# Fitting a nanobody to a charged helical surface

How does a binder grip a surface that water already solvates well? This site on a DUF4864 domain-containing protein from Halobacteriales mixes acidic side chains with arginines, histidines and a few nonpolar groups. Covering a charge strips away water, and the binder must repay that cost.

Target sequence: MPEDPDEHGRSESDDTHSLPEPSPTHGAEDVVRIQVEALRHNDHPRDDAGIETAWRFASPANRANTGPFDAFRRMVRSEPYAAMVDHREATLGPVEVRDRRATAEVALTGPEGRSRTYRFRLSRDHRGDLDGCWLTDAVMTA

Starting nanobody: QVQLVETGGGLVQPGGSLRLSCTASGFTFSRHSMTWYRQAPGKQRELVAVISAIDGKTNYTDSVRGRFTISRDNTKNMVYLQMNSLKPEDTAVYYCNVLGYNSWGQGTQVTVSS

Predicted complex (target, then binder):
């Protein structure tokens, strides 16, 4: 369980091996950048940490469609998504926000050098602990 | 292990300027978007500024846009926040962080006295 970030003292013992978590302080663009950065360095600090980060930012609807984490991991490592894992470089294109929905394009070069463009669909109309958080509903090829 | 050390805070008059610095270690700095947050007494910590590792793009909360500038030096593993036209409402403890991470340094106090 993550520690309360409102502490003014140092929480050094609590920050080892932590992965990003959804927060209402993130904009839609921030959520895309977190996932792309994590996937670029997929196995740091641990194996499939990048894919796990993407899972943490997957909306309930996304998770219902893709199944448990092991199924999600296999999907991300398969076509057409595999190029995101350990990609060489990425550019975040237009981000359009309309009310509680957003879309963002990411152009990237996969580890084999092939260029791919992905369109992220995001929303922020979730409940409970996810209230106010942008989460990824789907990622499609563009 | 992520370590973040903020410096450069102090007491300043309204309209003045300060430059905050953050030294980061324990991770590959250039691969991560970096942030500044602030927390005023009795308030929740709020995001102030972000600088992207992917394309260098910056973003700001509305109350500081045009007055604050986030920047980074990947050769020194440093993040900066240039704060101009300071107002009493900018009084807070300022924290840098890796975007999306729940690791916090001690912060640096900025006090703008009217």
């Amino acid at each position: 369980m993550p520690e309360d970030p409102d502490e003014h003292g140092r929480s050094e013992s609590d920050d080892t091996h932590s992965l990003p978590e959804p927060s209402p302080t993130h904009g839609a663009e921030d959520v895309v950048r977190i996932q792309v950065e994590a996937l670029r360095h997929n196995d740091h600090p641990r194996d499939d940490a990048g894919i796990e980060t993407a899972w943490r930012f997957a909306s309930p609807a996304n998770r219902a469609n893709t199944g448990p984490f092991d199924a999600f991991r296999r999907m991300v490592r398969s076509e057409p998504y595999a190029a995101m894992v350990d990609h060489r470089e990425a550019t975040l294109g237009p981000v359009e926000v309309r009310d509680r929905r957003a879309t963002a394009e990411v152009a990237l070069t996969g580890p084999e050098g092939r260029s791919r463009t992905y369109r992220f669909r995001l929303s922020r109309d979730h409940r409970g602990d996810l209230d106010g958080c942008w989460l990824t509903d789907a990622v499609m090829t563009a | 292990q992520v370590q973040l050390v903020e410096t450069g805070g102090g007491l300043v008059q309204p309209g003045g300027s300060l430059r905050l610095s953050c030294t980061a270690s324990g991770f590959t700095f250039s691969r991560h978007s970096m942030t500044w947050y602030r927390q005023a007494p009795g308030k929740q910590r709020e995001l102030v500024a972000v600088i992207s590792a992917i394309d260098g793009k910056t973003n700001y909360t509305d109350s500081v846009r045009g007055r604050f500038t986030i920047s980074r030096d990947n050769t020194k593993n440093m993040v900066y926040l240039q704060m101009n036209s300071l107002k009493p409402e900018d009084t807070a403890v300022y924290y840098c962080n890796v975007l999306g991470y729940n690791s916090w340094g001690q912060g640096t106090q900025v006090t703008v006295s009217s």

All structures here are computed models, and all binding outcomes are predictions drawn from them, not measurements. Each variant is built from and compared with the incumbent, the best design so far. Numbering is sequential along each chain, not by an antibody scheme, and residues belong to the binder unless marked as the target's.

## 1. A53→E

Problem: A53 in CDR2 only grazes target E37. What does A53→E do?

Solution: Predicted stability is about the same, and the starting design stays. The variant cannot be placed reliably, so contacts cannot explain why a second acid near target E37 makes so little difference.

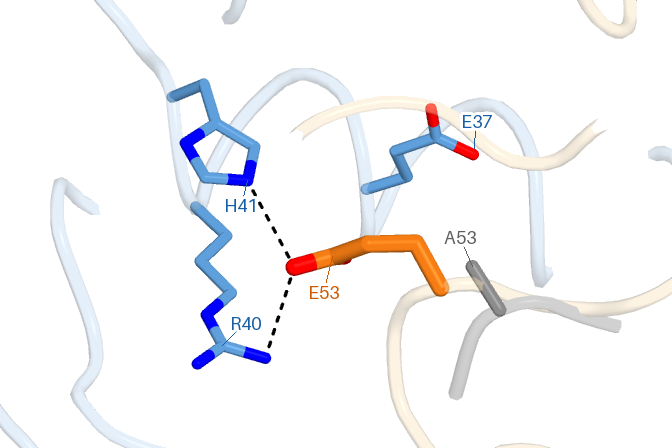
A53→E near target E37, R40 and H41, with the old side chain gray, the new one orange and target residues blue. Dashes in these pictures mark polar contacts in a single prediction; a bond that most other predictions lack is treated as absent in the text.

## 2. V50→G/I54→L/N102→R

Problem: In CDR2, V50 brushes target D30 and I54 rests against target V36, E37 and A90. N102 in CDR3 has no lasting contact. What follows from V50→G/I54→L/N102→R?

Solution: The trio is predicted to stabilize the complex and becomes the incumbent. G50 makes no steady contact, L54 keeps target V36 and E37, and R102 forms a salt bridge with target E21. That charge pair may help, but its effect is not isolated.

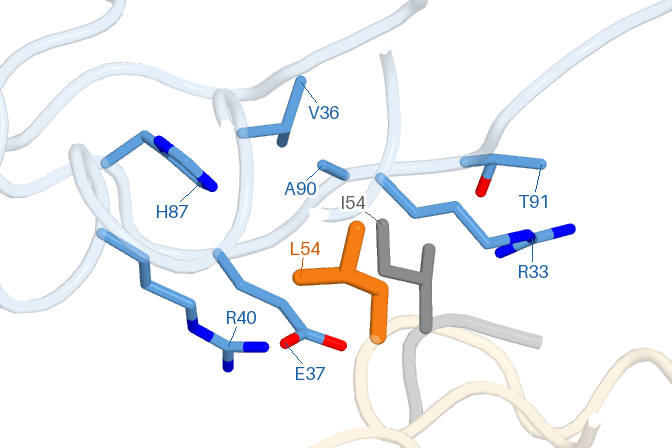
I54→L beside target V36, E37 and A90.

## 3. L54→W/S103→G

Problem: L54 lies against target V36 and E37, while S103 in CDR3 has no steady partner. How does L54→W/S103→G fare?

Solution: Strong destabilization is predicted, and the incumbent stays. No dependable binding arrangement emerges. Tryptophan may be too bulky here, though glycine could also loosen CDR3.

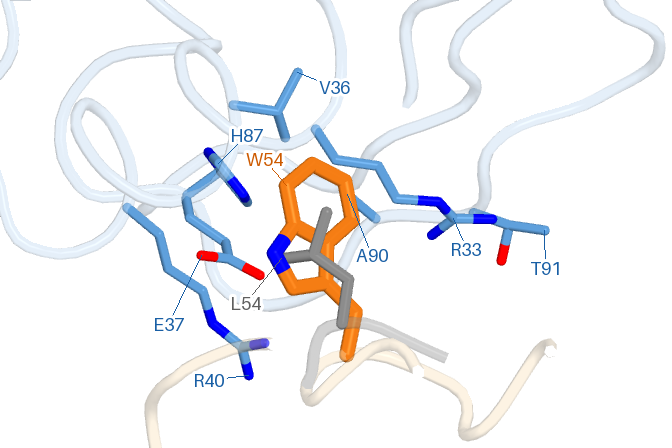
L54→W laid onto the incumbent's pose, near target V36, E37 and A90.

## 4. S52→V/K57→R/G100→Y

Problem: S52 touches and hydrogen-bonds to target R33, K57 hydrogen-bonds to the backbone of target L92, and G100 shares a backbone hydrogen bond with target E21. What about S52→V/K57→R/G100→Y?

Solution: This set is predicted to destabilize the complex greatly and is dropped. Its placement is uncertain. Valine lacks serine's hydroxyl, and tyrosine may crowd the close approach of the backbones, so several causes are plausible.

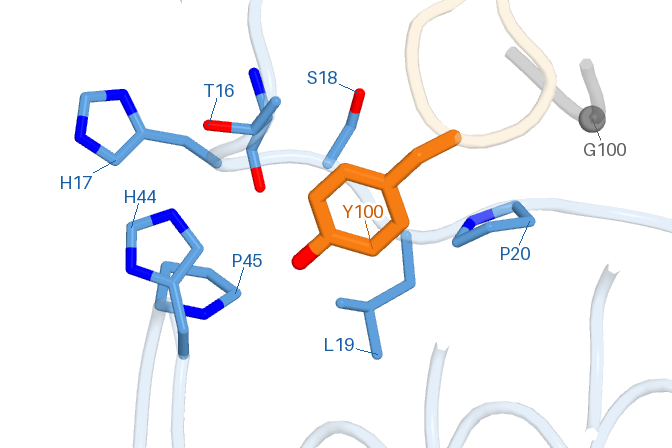
G100→Y laid onto the incumbent's pose, near target S18, L19 and P20.

## 5. R31→Y

Problem: R31 in CDR1 leans on target H41. What happens with R31→Y?

Solution: The mutation is predicted to stabilize the complex and is carried forward. Y31 contacts both target H41 and H44, and Y101 gains contact with target S18. A broad aromatic ring probably fits the histidine pair better than a flexible arginine does.

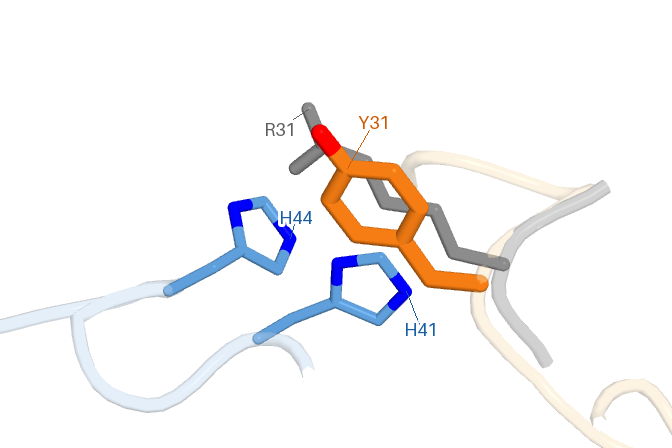
R31→Y beside target H41 and H44.

## 6. A53→Y/L54→F

Problem: A53 skims target E37 and R40, and L54 meets target V36 and E37. How does the site respond to A53→Y/L54→F?

Solution: The prediction is a large destabilization, so the incumbent holds. The model finds no trustworthy placement. Adjacent aromatic rings may need more room than the target helix leaves.

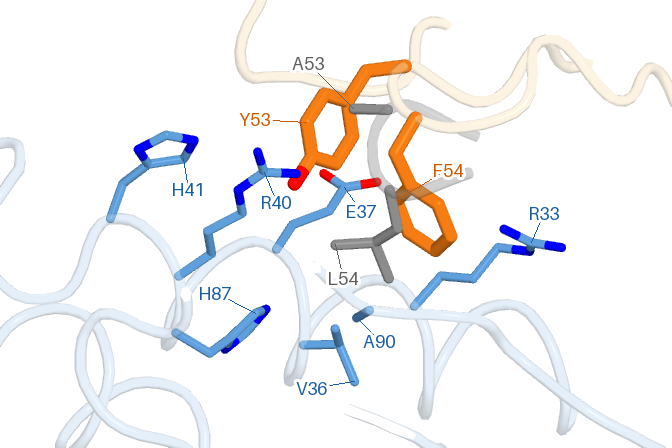
A53→Y/L54→F near target V36, E37, R40 and H41.

## 7. L54→I

Problem: L54 sits against target V36 and E37. Does restoring the original isomer, L54→I, matter?

Solution: The complex is predicted to be about equally stable, and L54 stays. I54 touches the same residues, while Y101 loses target S18. Either aliphatic shape seems acceptable, which suggests that leucine was not the main source of the gain in variant 2.

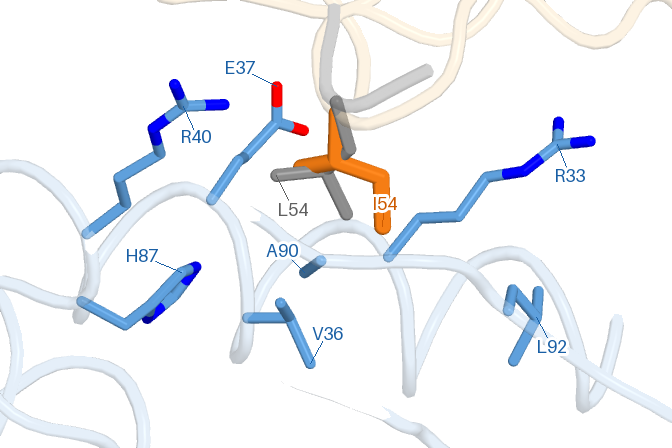
L54→I beside target V36, E37 and A90.

## 8. S52→Y/R102→N

Problem: S52 now simply rests on target R33, and R102 pairs with target E21. What is the net effect of S52→Y/R102→N?

Solution: The pair is predicted to stabilize the complex greatly and becomes the incumbent. Y52 lies along target E29 and R33 and hydrogen-bonds to target D30, while N102 gives up the salt bridge. K57 gains a salt bridge to target E29, framework Y37 hydrogen-bonds to target T25, and L54 trades target V36 and E37 for A90. Tyrosine plausibly suits this helix by covering the carbon stems of charged side chains while offering a hydroxyl, though neither mutation is tested alone.

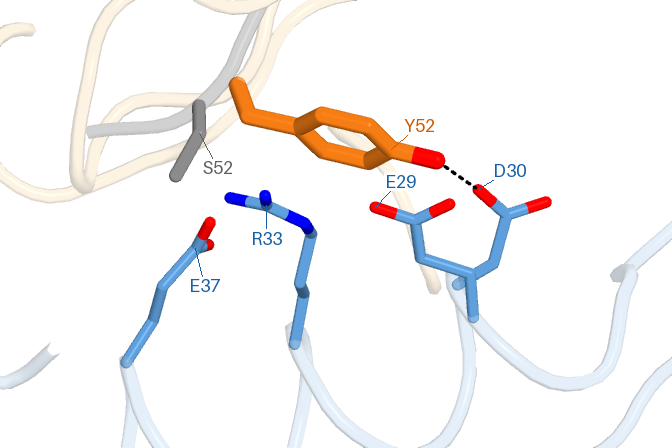
S52→Y among target E29, D30 and R33.

## 9. S33→W

Problem: S33 in CDR1 hydrogen-bonds to target E37 through both backbone and side chain. What does S33→W bring?

Solution: On its own it is predicted to destabilize the complex severely, and serine stays. No reliable docking results. The indole probably cannot fit where a small hydroxyl reaches the carboxylate.

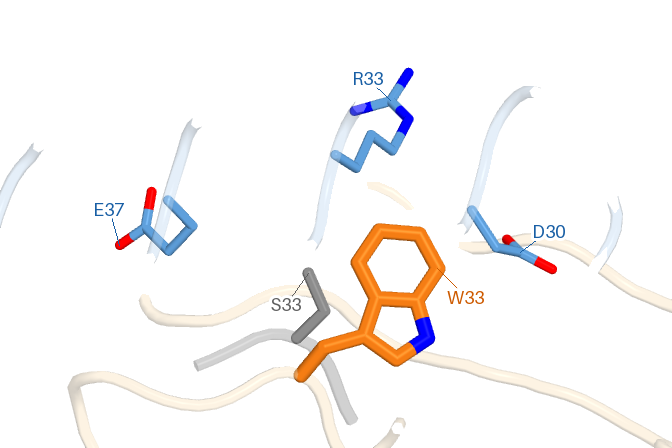
S33→W near target D30, R33 and E37.

## 10. G100→N/Y101→F/S103→L

Problem: G100 bonds to the backbone of target E21, Y101 covers target S18, L19 and P20, and S103 has no regular contact. Where does G100→N/Y101→F/S103→L lead?

Solution: A much less stable complex is predicted, and the incumbent remains. N100 touches target P20 but lacks the backbone bond, F101 keeps only target S18 and L19, and S33 loses its backbone bond to target E37. Replacing glycine may displace the loop, although the other mutations could contribute.

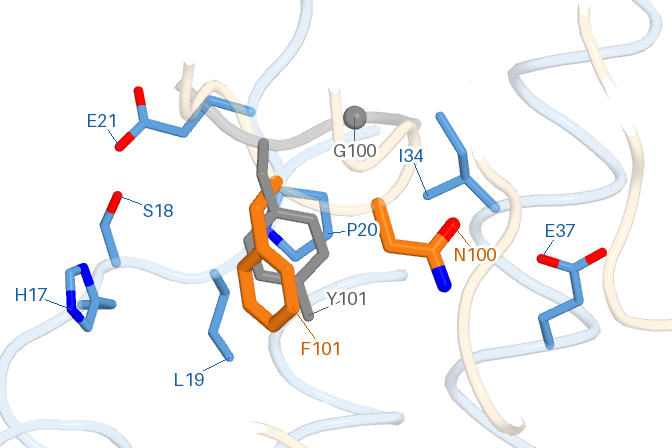
G100→N/Y101→F beside target S18, L19, P20 and E21.

## 11. T28→V/Y52→F/G100→L

Problem: T28 in CDR1 just reaches target H44, Y52 engages target E29, D30 and R33, and G100 bonds to target E21. What comes of T28→V/Y52→F/G100→L?

Solution: These mutations are predicted to destabilize the complex sharply and are discarded. Without a credible placement, the cause stays open. Removing the Y52 hydroxyl and enlarging G100 are both candidates.

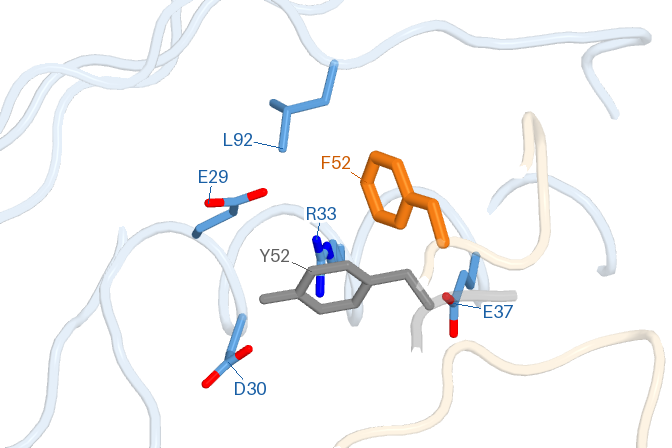
Y52→F near target E29, D30 and R33.

## 12. L99→I

Problem: L99 in CDR3 nestles against target D30 and I34. What does moving a methyl branch, L99→I, do?

Solution: This small change is predicted to destabilize the complex greatly, so leucine stays. I99 keeps target I34 but loses D30. Y37 leaves target T25, and the backbone bond from S33 to target E37 gives way to bonds from A53 and L54. Branching nearer the backbone seems to alter how the whole nanobody sits.

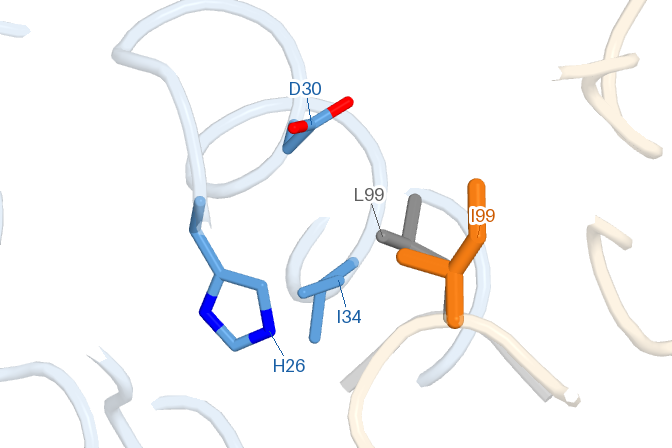
L99→I beside target H26, D30 and I34.

## 13. S33→G/L54→A/L99→I

Problem: S33 bonds to target E37, L54 touches target A90, and L99 meets target D30 and I34. How does S33→G/L54→A/L99→I compare?

Solution: Heavy destabilization is predicted, and nothing is kept. The binding geometry is unresolved. L99→I is costly alone and may be explanation enough, so the price of trimming the other side chains is unknown.

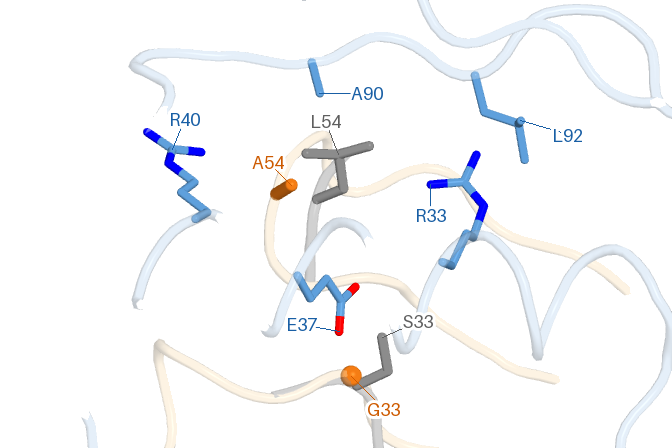
S33→G/L54→A near target R33, E37 and A90.

## 14. Y52→F/S103→G

Problem: Y52 lies on target E29 and R33 and hydrogen-bonds to target D30, while S103 lacks a steady partner. What results from Y52→F/S103→G?

Solution: The variant is predicted to destabilize the complex, though less drastically than variant 13, and is set aside. F52 retains only target R33, and K57 loses its bridge to target E29, although N102 gains a hydrogen bond to target E21. The hydroxyl probably anchors the ring, but S103→G may share responsibility.

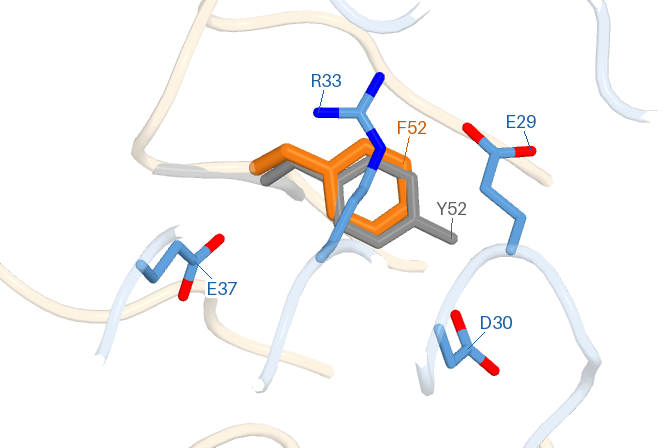
Y52→F beside target E29, D30 and R33.

## 15. K57→H/L99→K

Problem: K57 pairs with target E29 but sits near the like charge of target R33. L99 contacts target D30 and I34. What does relocating a charge with K57→H/L99→K do?

Solution: It is predicted to destabilize the complex strongly, and the incumbent stands. K99 keeps both contacts and adds a salt bridge to target D30, while H57 only grazes target E29 and R33. The S33 backbone bond to target E37 and the Y37 bond to target T25 disappear. The new charge pair apparently cannot repay these losses and the cost of desolvating lysine.

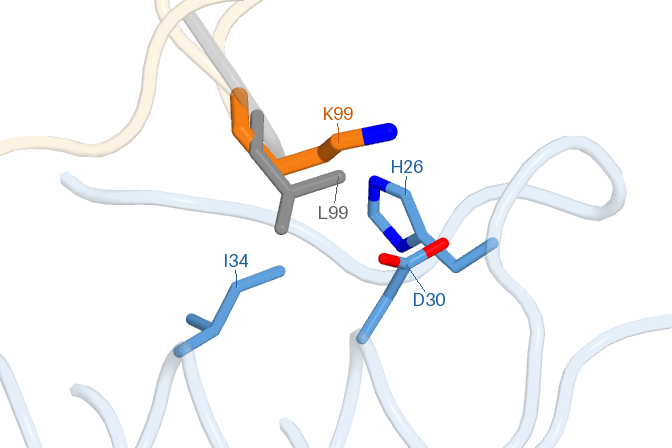
L99→K beside target H26, D30 and I34.

## 16. A53→H/G100→M

Problem: A53 lightly touches target E37, and G100 holds the backbone of target E21. What is the effect of A53→H/G100→M?

Solution: Predicted stability falls steeply, and neither mutation is kept. The nanobody shifts. H53 contacts target E37 and hydrogen-bonds to target H41, while M100 exchanges the backbone bond for contact with target P20, E37 and A38. Y37 loses target T25 and Y52 loses target E29, so the added bulk may pry the binder from better contacts.

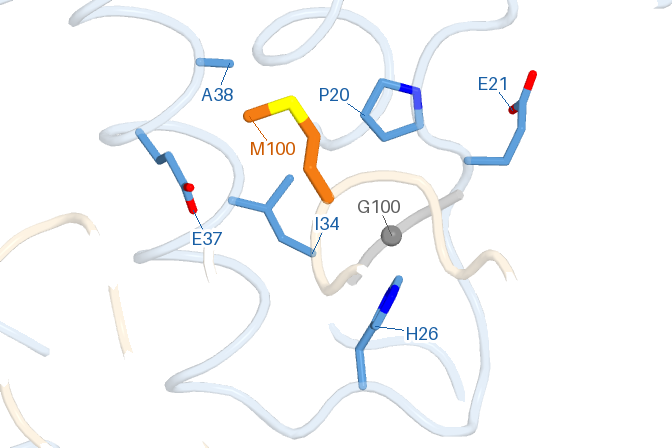
G100→M among target P20, E21, E37 and A38.

## 17. S33→Y/Y52→D/Y101→P

Problem: S33 bonds to target E37, Y52 engages target E29, D30 and R33, and Y101 spans target S18 to P20. How does S33→Y/Y52→D/Y101→P perform?

Solution: The combination is predicted to destabilize the complex profoundly, leaving the incumbent in place. No convincing arrangement appears. Crowding at position 33, acid repulsion at 52 and a proline-constrained CDR3 are all possible causes.

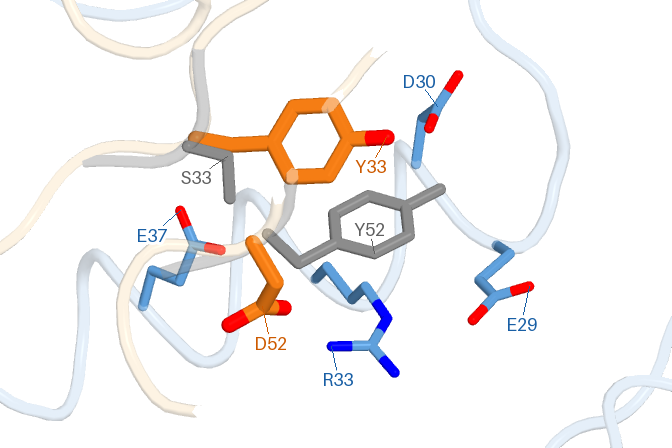
S33→Y/Y52→D laid onto the incumbent's pose, near target E29, D30, R33 and E37.

## 18. Y31→M/Y52→L

Problem: Y31 rests on target H41 and H44, and Y52 meets target E29, D30 and R33. What happens with Y31→M/Y52→L?

Solution: A major destabilization is predicted, and both tyrosines stay. The modelled placement is too uncertain to yield contacts. Hydrophobicity alone seems a poor substitute for tyrosine at one or both positions.

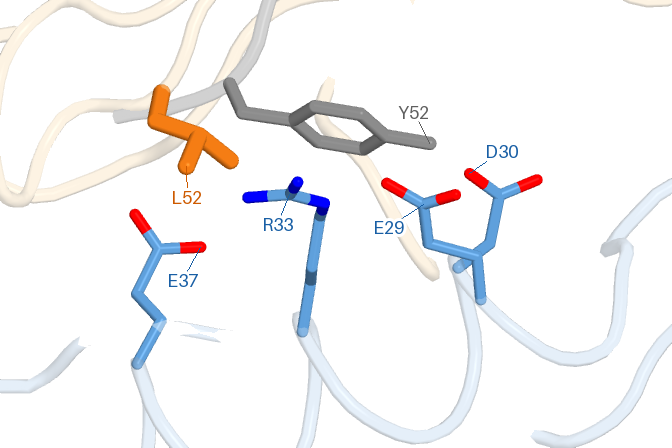
Y52→L near target E29, D30 and R33.

## What the target wants

The best design is variant 8, which carries R31→Y/V50→G/S52→Y/I54→L relative to the start. It is predicted to form a far more stable complex than the starting nanobody, with a confidently modelled interface.

Final sequence: QVQLVETGGGLVQPGGSLRLSCTASGFTFSYHSMTWYRQAPGKQRELVAGIYALDGKTNYTDSVRGRFTISRDNTKNMVYLQMNSLKPEDTAVYYCNVLGYNSWGQGTQVTVSS

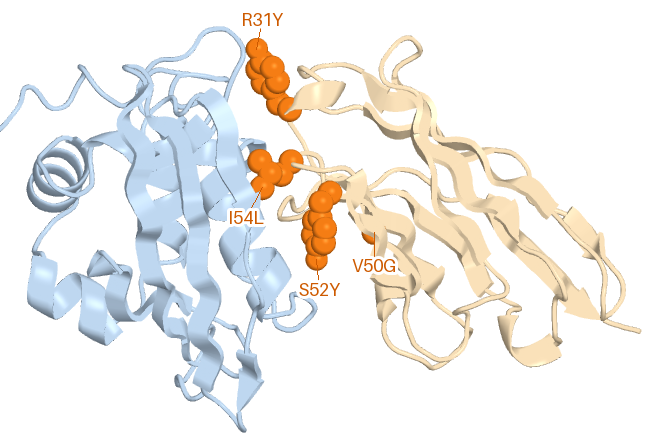
The whole final complex, with the target pale blue, the binder pale orange and side chains that differ from the start as orange spheres.

The predictions favor tyrosine at 31, against target H41 and H44, and at 52, where the ring covers target E29 and R33 and the hydroxyl can reach target D30. They favor small residues where the backbone approaches closely: S33 at target E37 and, judging from combined mutations, G100 at target E21. Position 99 prefers leucine's particular shape against target D30 and I34, whereas 54 accepts leucine or isoleucine where they are compared.

Around these, D55 and K57 pair with target R33 and E29 respectively, Y37 hydrogen-bonds to target T25, and Y101 covers target S18 to P20.

The predictions disfavor tryptophan at 33 and isoleucine at 99. Less certainly, because other mutations come along, they disfavor aromatics at 53 and 54, lysine at 99 and replacing G100. On this charged surface, an extra salt bridge is not by itself a sign of better predicted binding, so judge each new contact by what it displaces.